# Tuning an antibody against an archaeal winged helix-turn-helix regulator

The target, an archaeal winged helix-turn-helix transcriptional regulator: MSSFSGLPKFVTSSEVRRKLLGHLAKEAMTPTELASIEKKHISHVSRALAELKAQGLVEPVFAQSREKYYRATHHGLSLYQSVLNSPK

The starting antibody Fv: VH: DVQLKQSGSSLVQPSQSLSVTCTVSGFSLSDSQIHWVRQSPGKGLEWLGVIKTRDKTFYNAAFISRLSITKDNSKSQVFFKMNSLQARDTAIYYCARLPANVVAGFMMDYWGQGTSVTVSS VL: DIQVTQTPSSLSASLGGKVTITCKTSQDDNSFSAWYQHKPGKGPRLLIHYTSNLAPGIPSRFSGSGSGRDYSFSISNLEPEDIATYYCLQDYSRYTFGGGTKLEIK

Modelled complex:
């Protein structure tokens, strides 16, 4: 178990973190794709990705392009399913 | 029912191109990735590439210079093309679905029947 | 650059027996594995995903486990229909199959 017991709130307290984790739980995506989907500036997406990565919820995956794909980790998938089933 | 049906050529001369069409039913290409994998005689399975739900592609580095995957969501078709085939490319080529949802766990679940390709001299 | 080593490359076992196949990766990337059955003339069949979860319609005599760099897959109560080649697929490599294990039933 993570030493950060507030991980569910870490995700639910930020719409950007929650939505990005949700997309990345379904399919690997680049920051540019995520910015387009969420209609956010890429700098905001990149900051949220860094926060999620620091908590072990997403990871960059190896890609042939210069822009990295990101995907939810196993922990990120499990956490997102927990958050999805908890909200009303 | 989920199905992936493949077509394409079965006998190809050296240096020619392979084209395979994967036609899907029971799901939308906007909700799933389509991966391509081959099995060579006496070899194991080898991943070739993927086209994602939003049309971006990612290819195995060994094949990137000669591989192209495209799709037409409205026709439920994915088009696989590989150029400059040689004898070592003789294999059975498969398309496979990877659903873009949390339950799928990033794993290919349903596969096509395979397209047997022989590269003759 | 990740390497996936699947052992053994072949094995022979008796009906009703149990076999275990392993996959090791060159890196621990906090990943999970999948296991596929492949028979001549057919597309591969997904057996296990998320390291230990049975795919729909797969009987419980198939099982998987593992973490980090070490993953294993077992078939108990072997039946004649289990004659096949089995492959692991590792999530960190994303698209790297193990070398395969050819299973014979004697």
């Amino acid at each position: 178990m993570s030493s950060f017991s507030g991980l569910p709130k870490f995700v639910t307290s930020s719409e950007v973190r929650r939505k990005l984790l949700g997309h990345l739980a379904k399919e690997a995506m680049t920051p540019t794709e995520l910015a387009s989907i969420e209609k956010k500036h890429i700098s905001h997406v990149s900051r949220a990705l860094a926060e999620l990565k620091a908590q072990g919820l997403v990871e960059p995956v190896f890609a042939q392009s210069r822009e990295k794909y990101y995907r939810a980790t196993h922990h990120g998938l499990s956490l997102y399913q927990s958050v999805l089933n908890s909200p009303k | 029912d989920v199905q992936l049906k493949q077509s394409g050529s079965s006998l190809v001369q050296p240096s020619q191109s392979l084209s395979v069409t994967c036609t899907v039913s029971g799901f939308s290409l906007s909700d799933s990735q389509i991966h391509w994998v081959r099995q060579s005689p006496g070899k194991g399975l080898e991943w070739l590439g993927v086209i994602k739900t939003r049309d971006k592609t990612f290819y195995n580095a060994a094949f990137i210079s000669r591989l192209s995957i495209t799709k037409d969501n409205s026709k439920s078709q994915v088009f696989f093309k590989m150029n400059s085939l040689q004898a070592r490319d003789t294999a059975i080529y498969y398309c496979a679905r990877l659903p873009a949802n949390v339950v799928a766990g990033f794993m290919m679940d349903y596969w096509g029947q395979g397209t047997s390709v022989t590269v003759s001299s | 650059d990740i390497q996936v080593t699947q052992t053994p490359s072949s094995l022979s076992a008796s009906l009703g027996g149990k076999v275990t196949i392993t996959c090791k990766t060159s890196q621990d990337d906090n990943s999970f594995s999948a296991w596929y059955q492949h028979k001549p003339g057919k597309g591969p069949r997904l057996l296990i995903h998320y390291t230990s979860n049975l795919a729909p319609g797969i009987p419980s005599r198939f099982s998987g486990s593992g973490s980090g760099r070490d993953y294993s897959f077992s078939i108990s109560n072997l039946e004649p229909e289990d004659i096949a080649t089995y492959y692991c697929l590792q999530d960190y490599s994303r698209y790297t199959f193990g070398g395969g294990t050819k299973l014979e039933i004697k």

The site spans helical surfaces around A25, E33 and L77, a loop carrying E27, and strand residues including E59, Y69 and R71. Antibody residues take the prefix H: (heavy) or L: (light), target residues take none, and numbering is sequential along each chain.

Each mutant is made from and compared with the template, the best design so far. All structures and binding effects come from computation, not measurement.

## H:T53V and H:F106H

Problem: H:T53 in CDR-H2 hydrogen-bonds to E27, and H:F106 in CDR-H3 rests against A25, R71 and L77. What do valine and histidine do here?

Solution: Computed binding goes down sharply, with no reliable pose. Losing a hydroxyl beside an acid could be costly, as could making a packing ring polar.

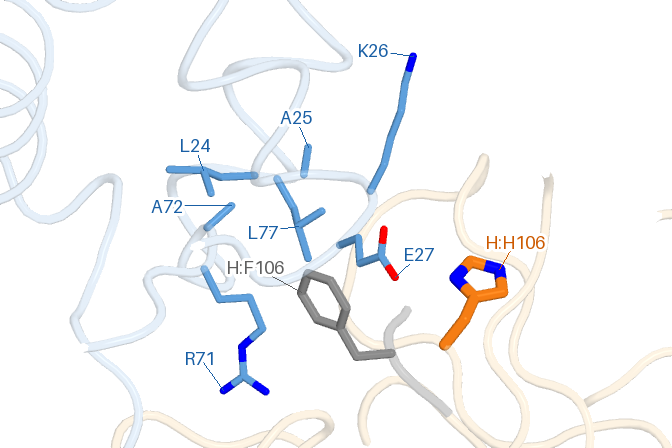
H:F106H overlaid on the template pose near A25, R71 and L77, with the old side chain gray, the new one orange and target residues blue. In every panel, a dashed line is a polar contact in that particular model; the text follows the consensus of the predictions, so the two can differ.

## H:R54P, H:T57Y and H:F106Y

Problem: H:R54 leans on I37, H:T57 grazes Y69, and H:F106 meets A25, R71 and L77. How do a proline and two tyrosines fare?

Solution: The calculation strongly disfavors them and cannot place the antibody confidently. Proline may distort CDR-H2, or the tyrosines may lack room.

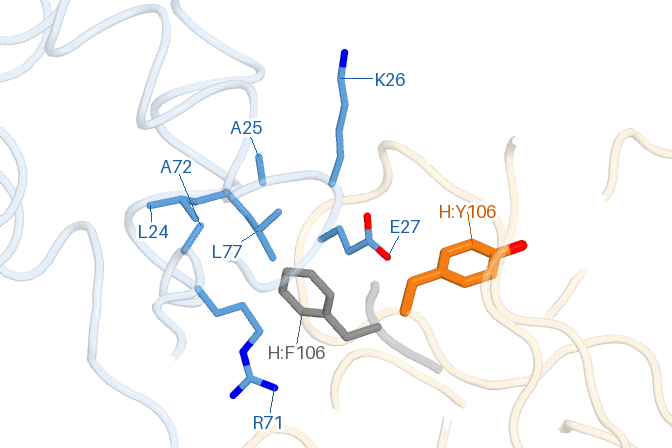
H:F106Y overlaid on the template pose near A25, R71 and L77.

## H:V102I, L:S31Y and L:Y92R

Problem: H:V102 sits against A25, L77, Y80 and Q81, while L:S31 and L:Y92 have no steady target partner. What happens with isoleucine, tyrosine and arginine?

Solution: This better predicted binder becomes the template. H:I102 keeps the same neighbors, L:Y31 stays unengaged, and L:R92 in CDR-L3 forms a salt bridge with E59. That charge pair plausibly contributes, perhaps alongside fuller packing by isoleucine.

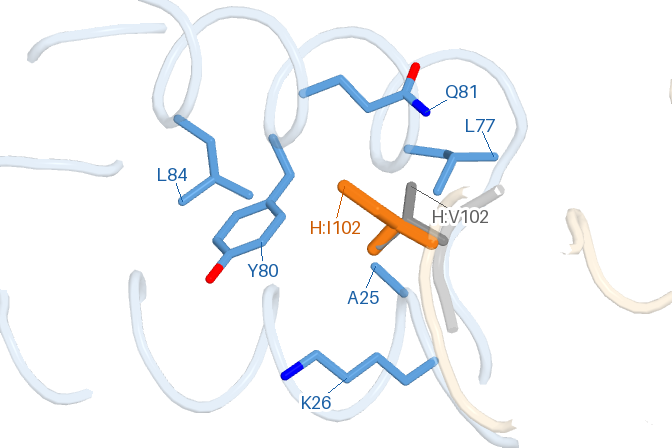
H:V102I beside A25, L77, Y80 and Q81.

## H:Q33H, H:F58Y and H:F106V

Problem: H:Q33 in CDR-H1 hydrogen-bonds to E27, H:F58 contacts F62 and Q64, and H:F106 now meets A25, E27 and R71. Do histidine, tyrosine and valine suit these spots?

Solution: They are predicted to be highly deleterious, and no trustworthy pose emerges. Valine may be too short to replace the ring, though its effect is not isolated.

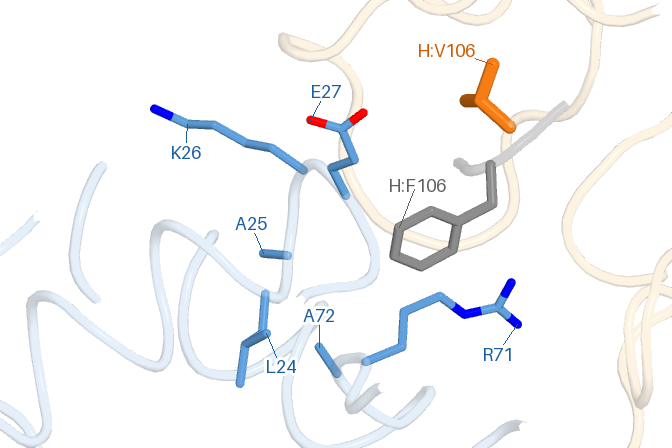
H:F106V overlaid on the template pose near A25, E27 and R71.

## H:T57L and L:F32Y

Problem: The H:T57 backbone hydrogen-bonds to Q64, and L:F32 in CDR-L1 covers R71, T73, H74 and L77. What follows from leucine and tyrosine?

Solution: Computed binding goes down steeply. H:L57 loses steady contact, L:Y32 engages only H74, including a bond to its backbone, and H:Q33 loses its bond to E27. The added hydroxyl may pull the ring off its broader seat.

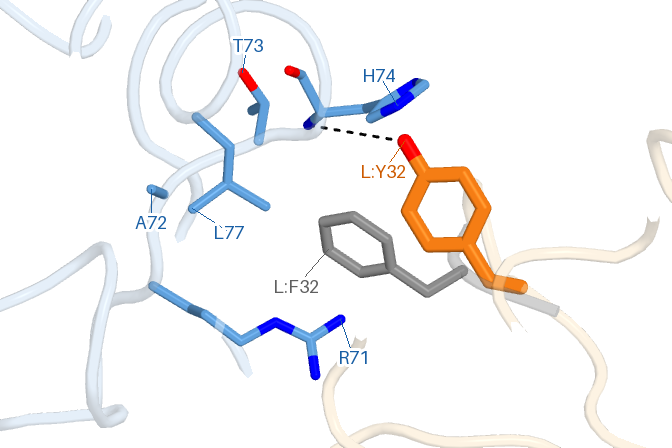
L:F32Y beside R71, T73, H74 and L77.

## H:T53L, H:R54I and L:R92K

Problem: H:T53 bonds to E27, H:R54 touches I37, and L:R92 pairs with E59. How do leucine, isoleucine and lysine compare?

Solution: The mutant is a much poorer predicted binder. L:K92 keeps the salt bridge, H:I54 shifts to E33, and H:K56 gains a bridge to E33. However, H:L53 loses the side-chain bond to E27 and L:D91 its backbone bond to R71, losses that probably outweigh the gain.

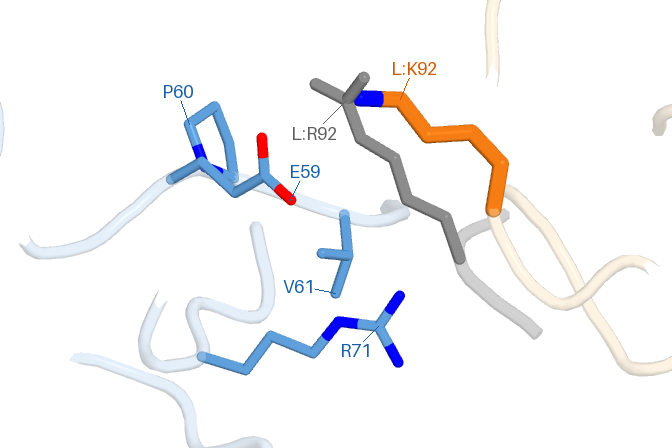
L:R92K beside E59, V61 and R71.

## H:T53S and L:S93D

Problem: H:T53 both bonds to and packs against E27, while L:S93 brushes V61 and F62. What do serine and aspartate change?

Solution: The pair is expected to hurt. H:S53 keeps the hydrogen bonds but not the packing, suggesting that threonine's methyl group matters. L:D93 only skims F62, A63 and Q64, and its charge may also cost something.

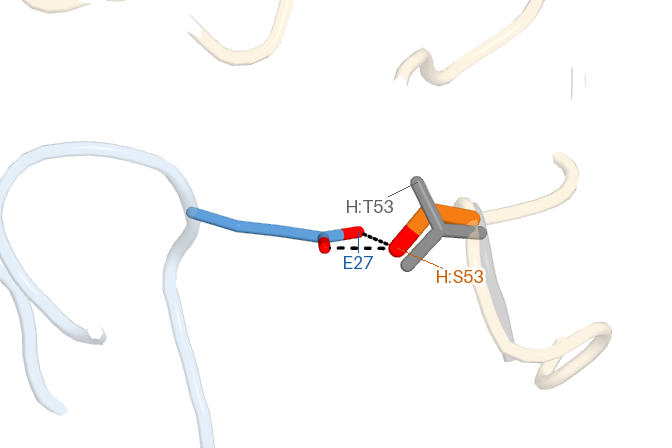
H:T53S beside E27.

## H:A100Q, H:I102S and L:D91R

Problem: H:A100 grazes K26 and E27, H:I102 covers A25, L77, Y80 and Q81, and L:D91 pairs with R71. What comes of glutamine, serine and arginine?

Solution: Computed binding goes far down, leaving no dependable pose. Serine likely gives up hydrophobic packing, and arginine may repel R71.

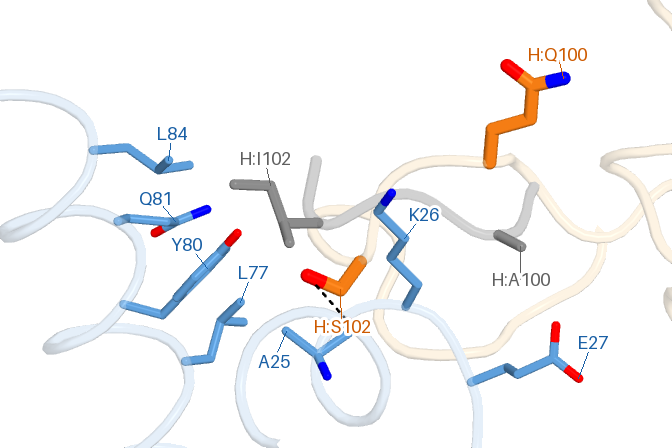
H:I102S and H:A100Q near A25, E27, L77 and Y80.

## H:Q33S, H:K52R and H:F106Q

Problem: H:Q33 hydrogen-bonds to E27, H:K52 forms a salt bridge with it, and H:F106 packs alongside. Can serine, arginine and glutamine fill these roles?

Solution: They are strongly disfavored by the calculation. H:S33 hardly reaches E27, H:R52 bridges to E33 instead, and H:Q106 has no steady contact. A loosened grip around E27 is the likely cause.

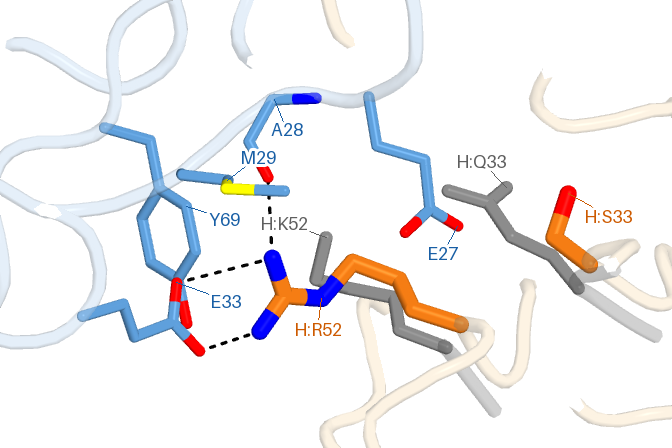
H:K52R and H:Q33S near E27, A28, E33 and Y69.

## H:V103I and L:D91N

Problem: H:V103 has no steady contact, while L:D91 holds R71 through a salt bridge and a backbone hydrogen bond. What do isoleucine and asparagine bring?

Solution: Computed binding goes up, and both enter the template. H:I103 packs against A25, K26, L77, Y80 and Q81, largely taking over from H:I102, and H:R54 gains a bond to S36. L:N91 keeps only the backbone bond, so the salt bridge appears dispensable, while the repacked CDR-H3 may fit better.

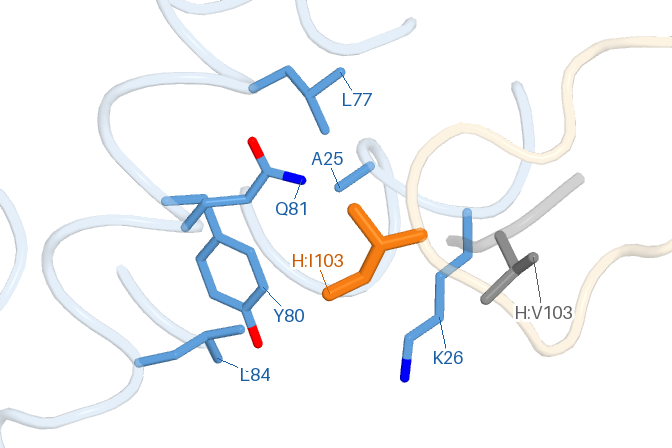
H:V103I near A25, K26, L77 and Y80, with the old binder overlaid on the new pose.

## H:R54K, H:I102M and L:F32T

Problem: H:R54 contacts S36 and I37, H:I102 now just brushes K26, and L:F32 covers T73, H74 and L77. How do lysine, methionine and threonine perform?

Solution: The set is predicted to be deleterious. H:M102 still brushes K26, H:K54 merely grazes E33 and I37, and L:T32 loses steady contact. The two shorter side chains probably lack the reach.

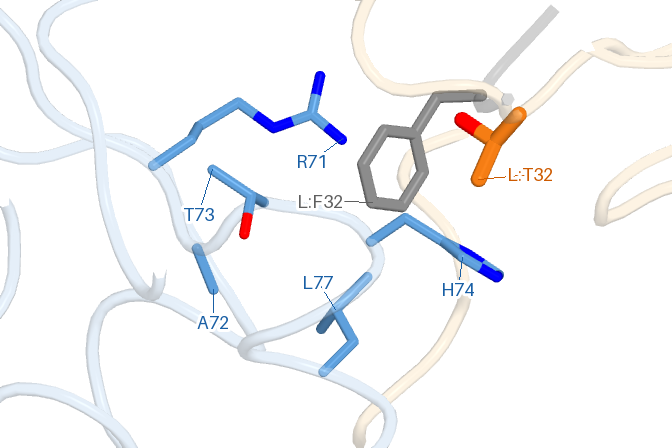
L:F32T beside T73, H74 and L77.

## H:F106M and L:Y50R

Problem: H:F106 lies against A25, K26 and R71, and L:Y50 in CDR-L2 against L77. What if methionine and arginine replace the rings?

Solution: The result is a poorer predicted binder. Both newcomers make only glancing contact, suggesting that flexible chains cover this surface less well than flat rings.

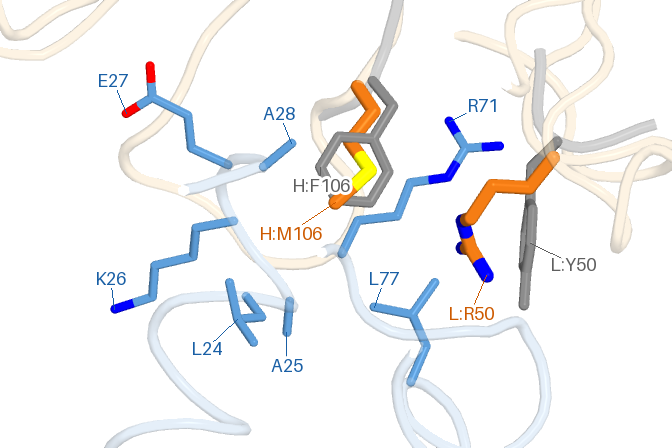
H:F106M and L:Y50R near A25, K26, R71 and L77.

## H:K56N, H:N101I and L:S93N

Problem: H:K56 pairs with E67 and touches T30, E33 and Y69. H:N101 grazes K26, and L:S93 skims V61 and F62. What do asparagine, isoleucine and asparagine do?

Solution: Together they are expected to hurt. H:N56 trades the salt bridge for hydrogen bonds to E33 and Y69, while the other two remain peripheral. Packing shifts from H:A100 and H:I103 toward H:I102, possibly a less favorable CDR-H3 arrangement.

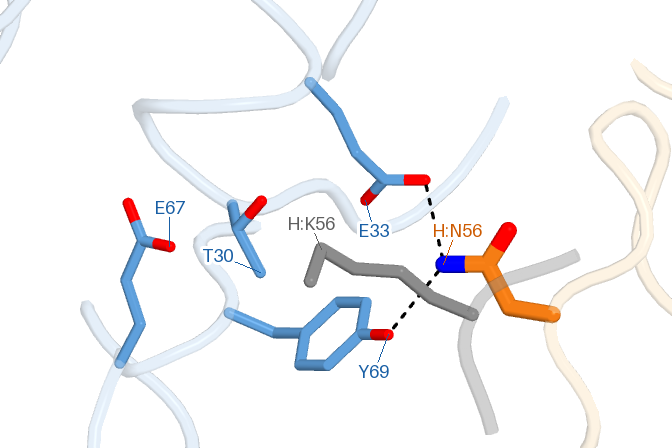
H:K56N beside T30, E33, E67 and Y69.

## H:K56N and L:R94L

Problem: H:K56 bridges to E67, and L:R94 lightly touches V61 and F62. How does the same asparagine fare with a leucine partner?

Solution: This combination is predicted to be neutral, so the template stays. H:N56 again bonds to E33 and Y69, and L:L94 packs against F62, but H:T57 loses its backbone bond to Q64. Gains and losses may cancel.

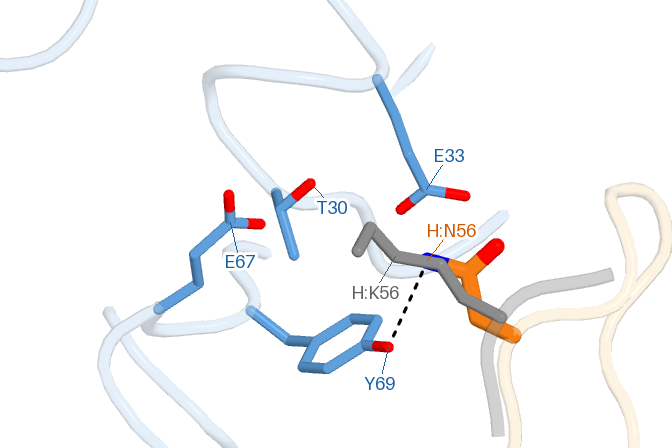
H:K56N with T30, E33, E67 and Y69.

## H:N101L, L:F32I and L:R92K

Problem: H:N101 brushes K26, L:F32 covers T73, H74 and L77, and L:R92 pairs with E59. Where do leucine, isoleucine and lysine lead?

Solution: Computed binding goes down. L:K92 keeps the bridge and H:L101 stays peripheral, but L:I32 loses steady contact. Packing shifts toward H:I102, as in the H:N101I mutant, so both the missing ring and a disturbed CDR-H3 are suspects.

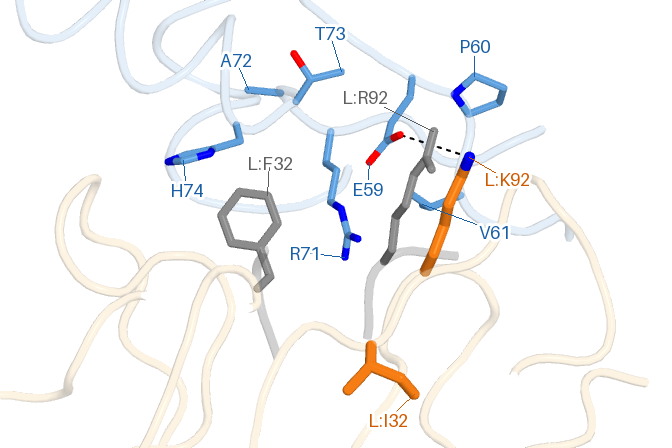
L:R92K and L:F32I near E59, R71, T73 and H74.

## H:K52I, H:T53H and L:R92W

Problem: H:K52 bridges to E27 and E33, H:T53 bonds to E27, and L:R92 pairs with E59. What happens with isoleucine, histidine and tryptophan?

Solution: They are expected to hurt badly, and the pose becomes uncertain. Removing both positive charges probably leaves the target's glutamates without good partners.

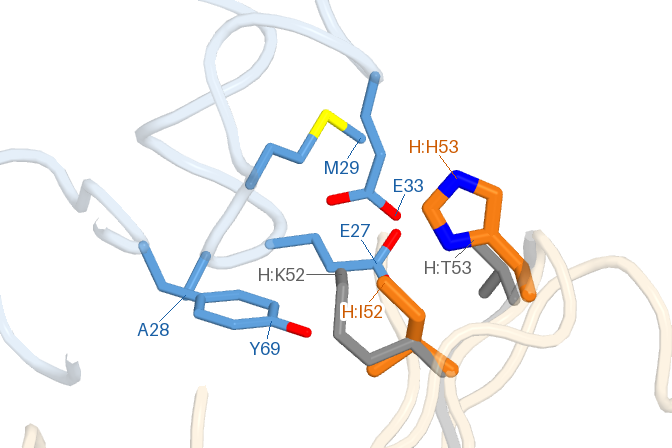
H:K52I and H:T53H overlaid on the template pose near E27, E33 and Y69.

## H:K56N, H:A104G and L:N91Y

Problem: H:K56 pairs with E67, H:A104 has no steady contact, and the L:N91 backbone bonds to R71. What do asparagine, glycine and tyrosine yield?

Solution: The trio is predicted to be beneficial and is kept. H:G104 makes a backbone-to-backbone hydrogen bond with A25, H:N56 bonds to E33 and Y69, and L:Y91 retains the R71 bond. L:N30 and L:S93 gain packing on H74 and V61, though H:T57 loses its Q64 bond and H:I103 its Q81 packing. Glycine may let CDR-H3 approach more closely, but no mutant isolates it.

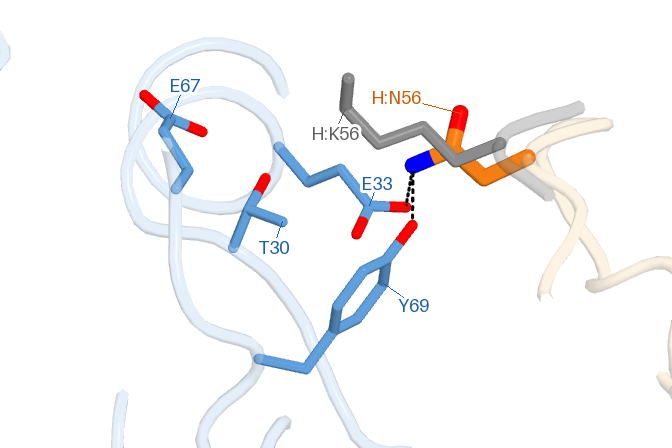
H:K56N near T30, E33, E67 and Y69.

## The final design

This last mutant is the best overall and a far better predicted binder than the start. It carries H:K56N, H:V102I, H:V103I, H:A104G, L:S31Y, L:D91Y and L:Y92R.

Its sequence: VH: DVQLKQSGSSLVQPSQSLSVTCTVSGFSLSDSQIHWVRQSPGKGLEWLGVIKTRDNTFYNAAFISRLSITKDNSKSQVFFKMNSLQARDTAIYYCARLPANIIGGFMMDYWGQGTSVTVSS VL: DIQVTQTPSSLSASLGGKVTITCKTSQDDNYFSAWYQHKPGKGPRLLIHYTSNLAPGIPSRFSGSGSGRDYSFSISNLEPEDIATYYCLQYRSRYTFGGGTKLEIK

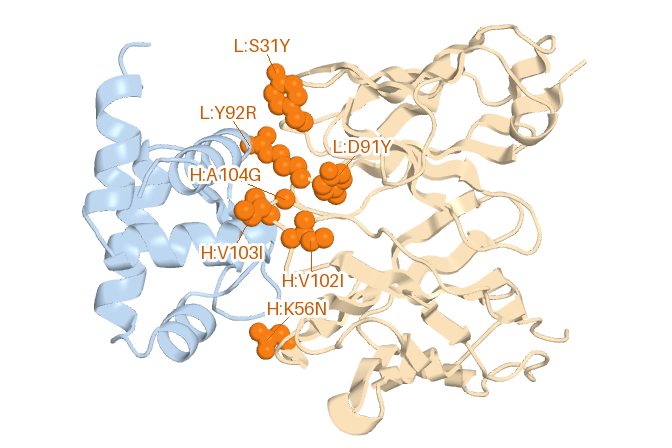
The final complex, with the target pale blue, the binder pale orange and side chains that differ from the start as orange spheres.

## What this target wants

Because substitutions always come in groups, these preferences are inferences. The predictions favor hydrogen-bond donors and positive charges facing the target's glutamates: H:Q33, H:K52 and H:T53 around E27, and arginine at L:92 opposite E59. Nearby, the long H:R54 reaches S36 and I37.

Across the surface from A25 to L77 and Y80, they favor hydrophobic packing, with phenylalanine at H:106 and L:32, tyrosine at L:50, and isoleucine at H:103 next to a glycine. Charge appears optional at H:56, and also at L:91, whose backbone holds R71.

The calculation disfavors every mutant that replaces H:F106, L:F32 or H:T53, even conservatively. It also argues against weakening the E27 network, making H:101 hydrophobic, or putting a positive charge at L:91 beside R71.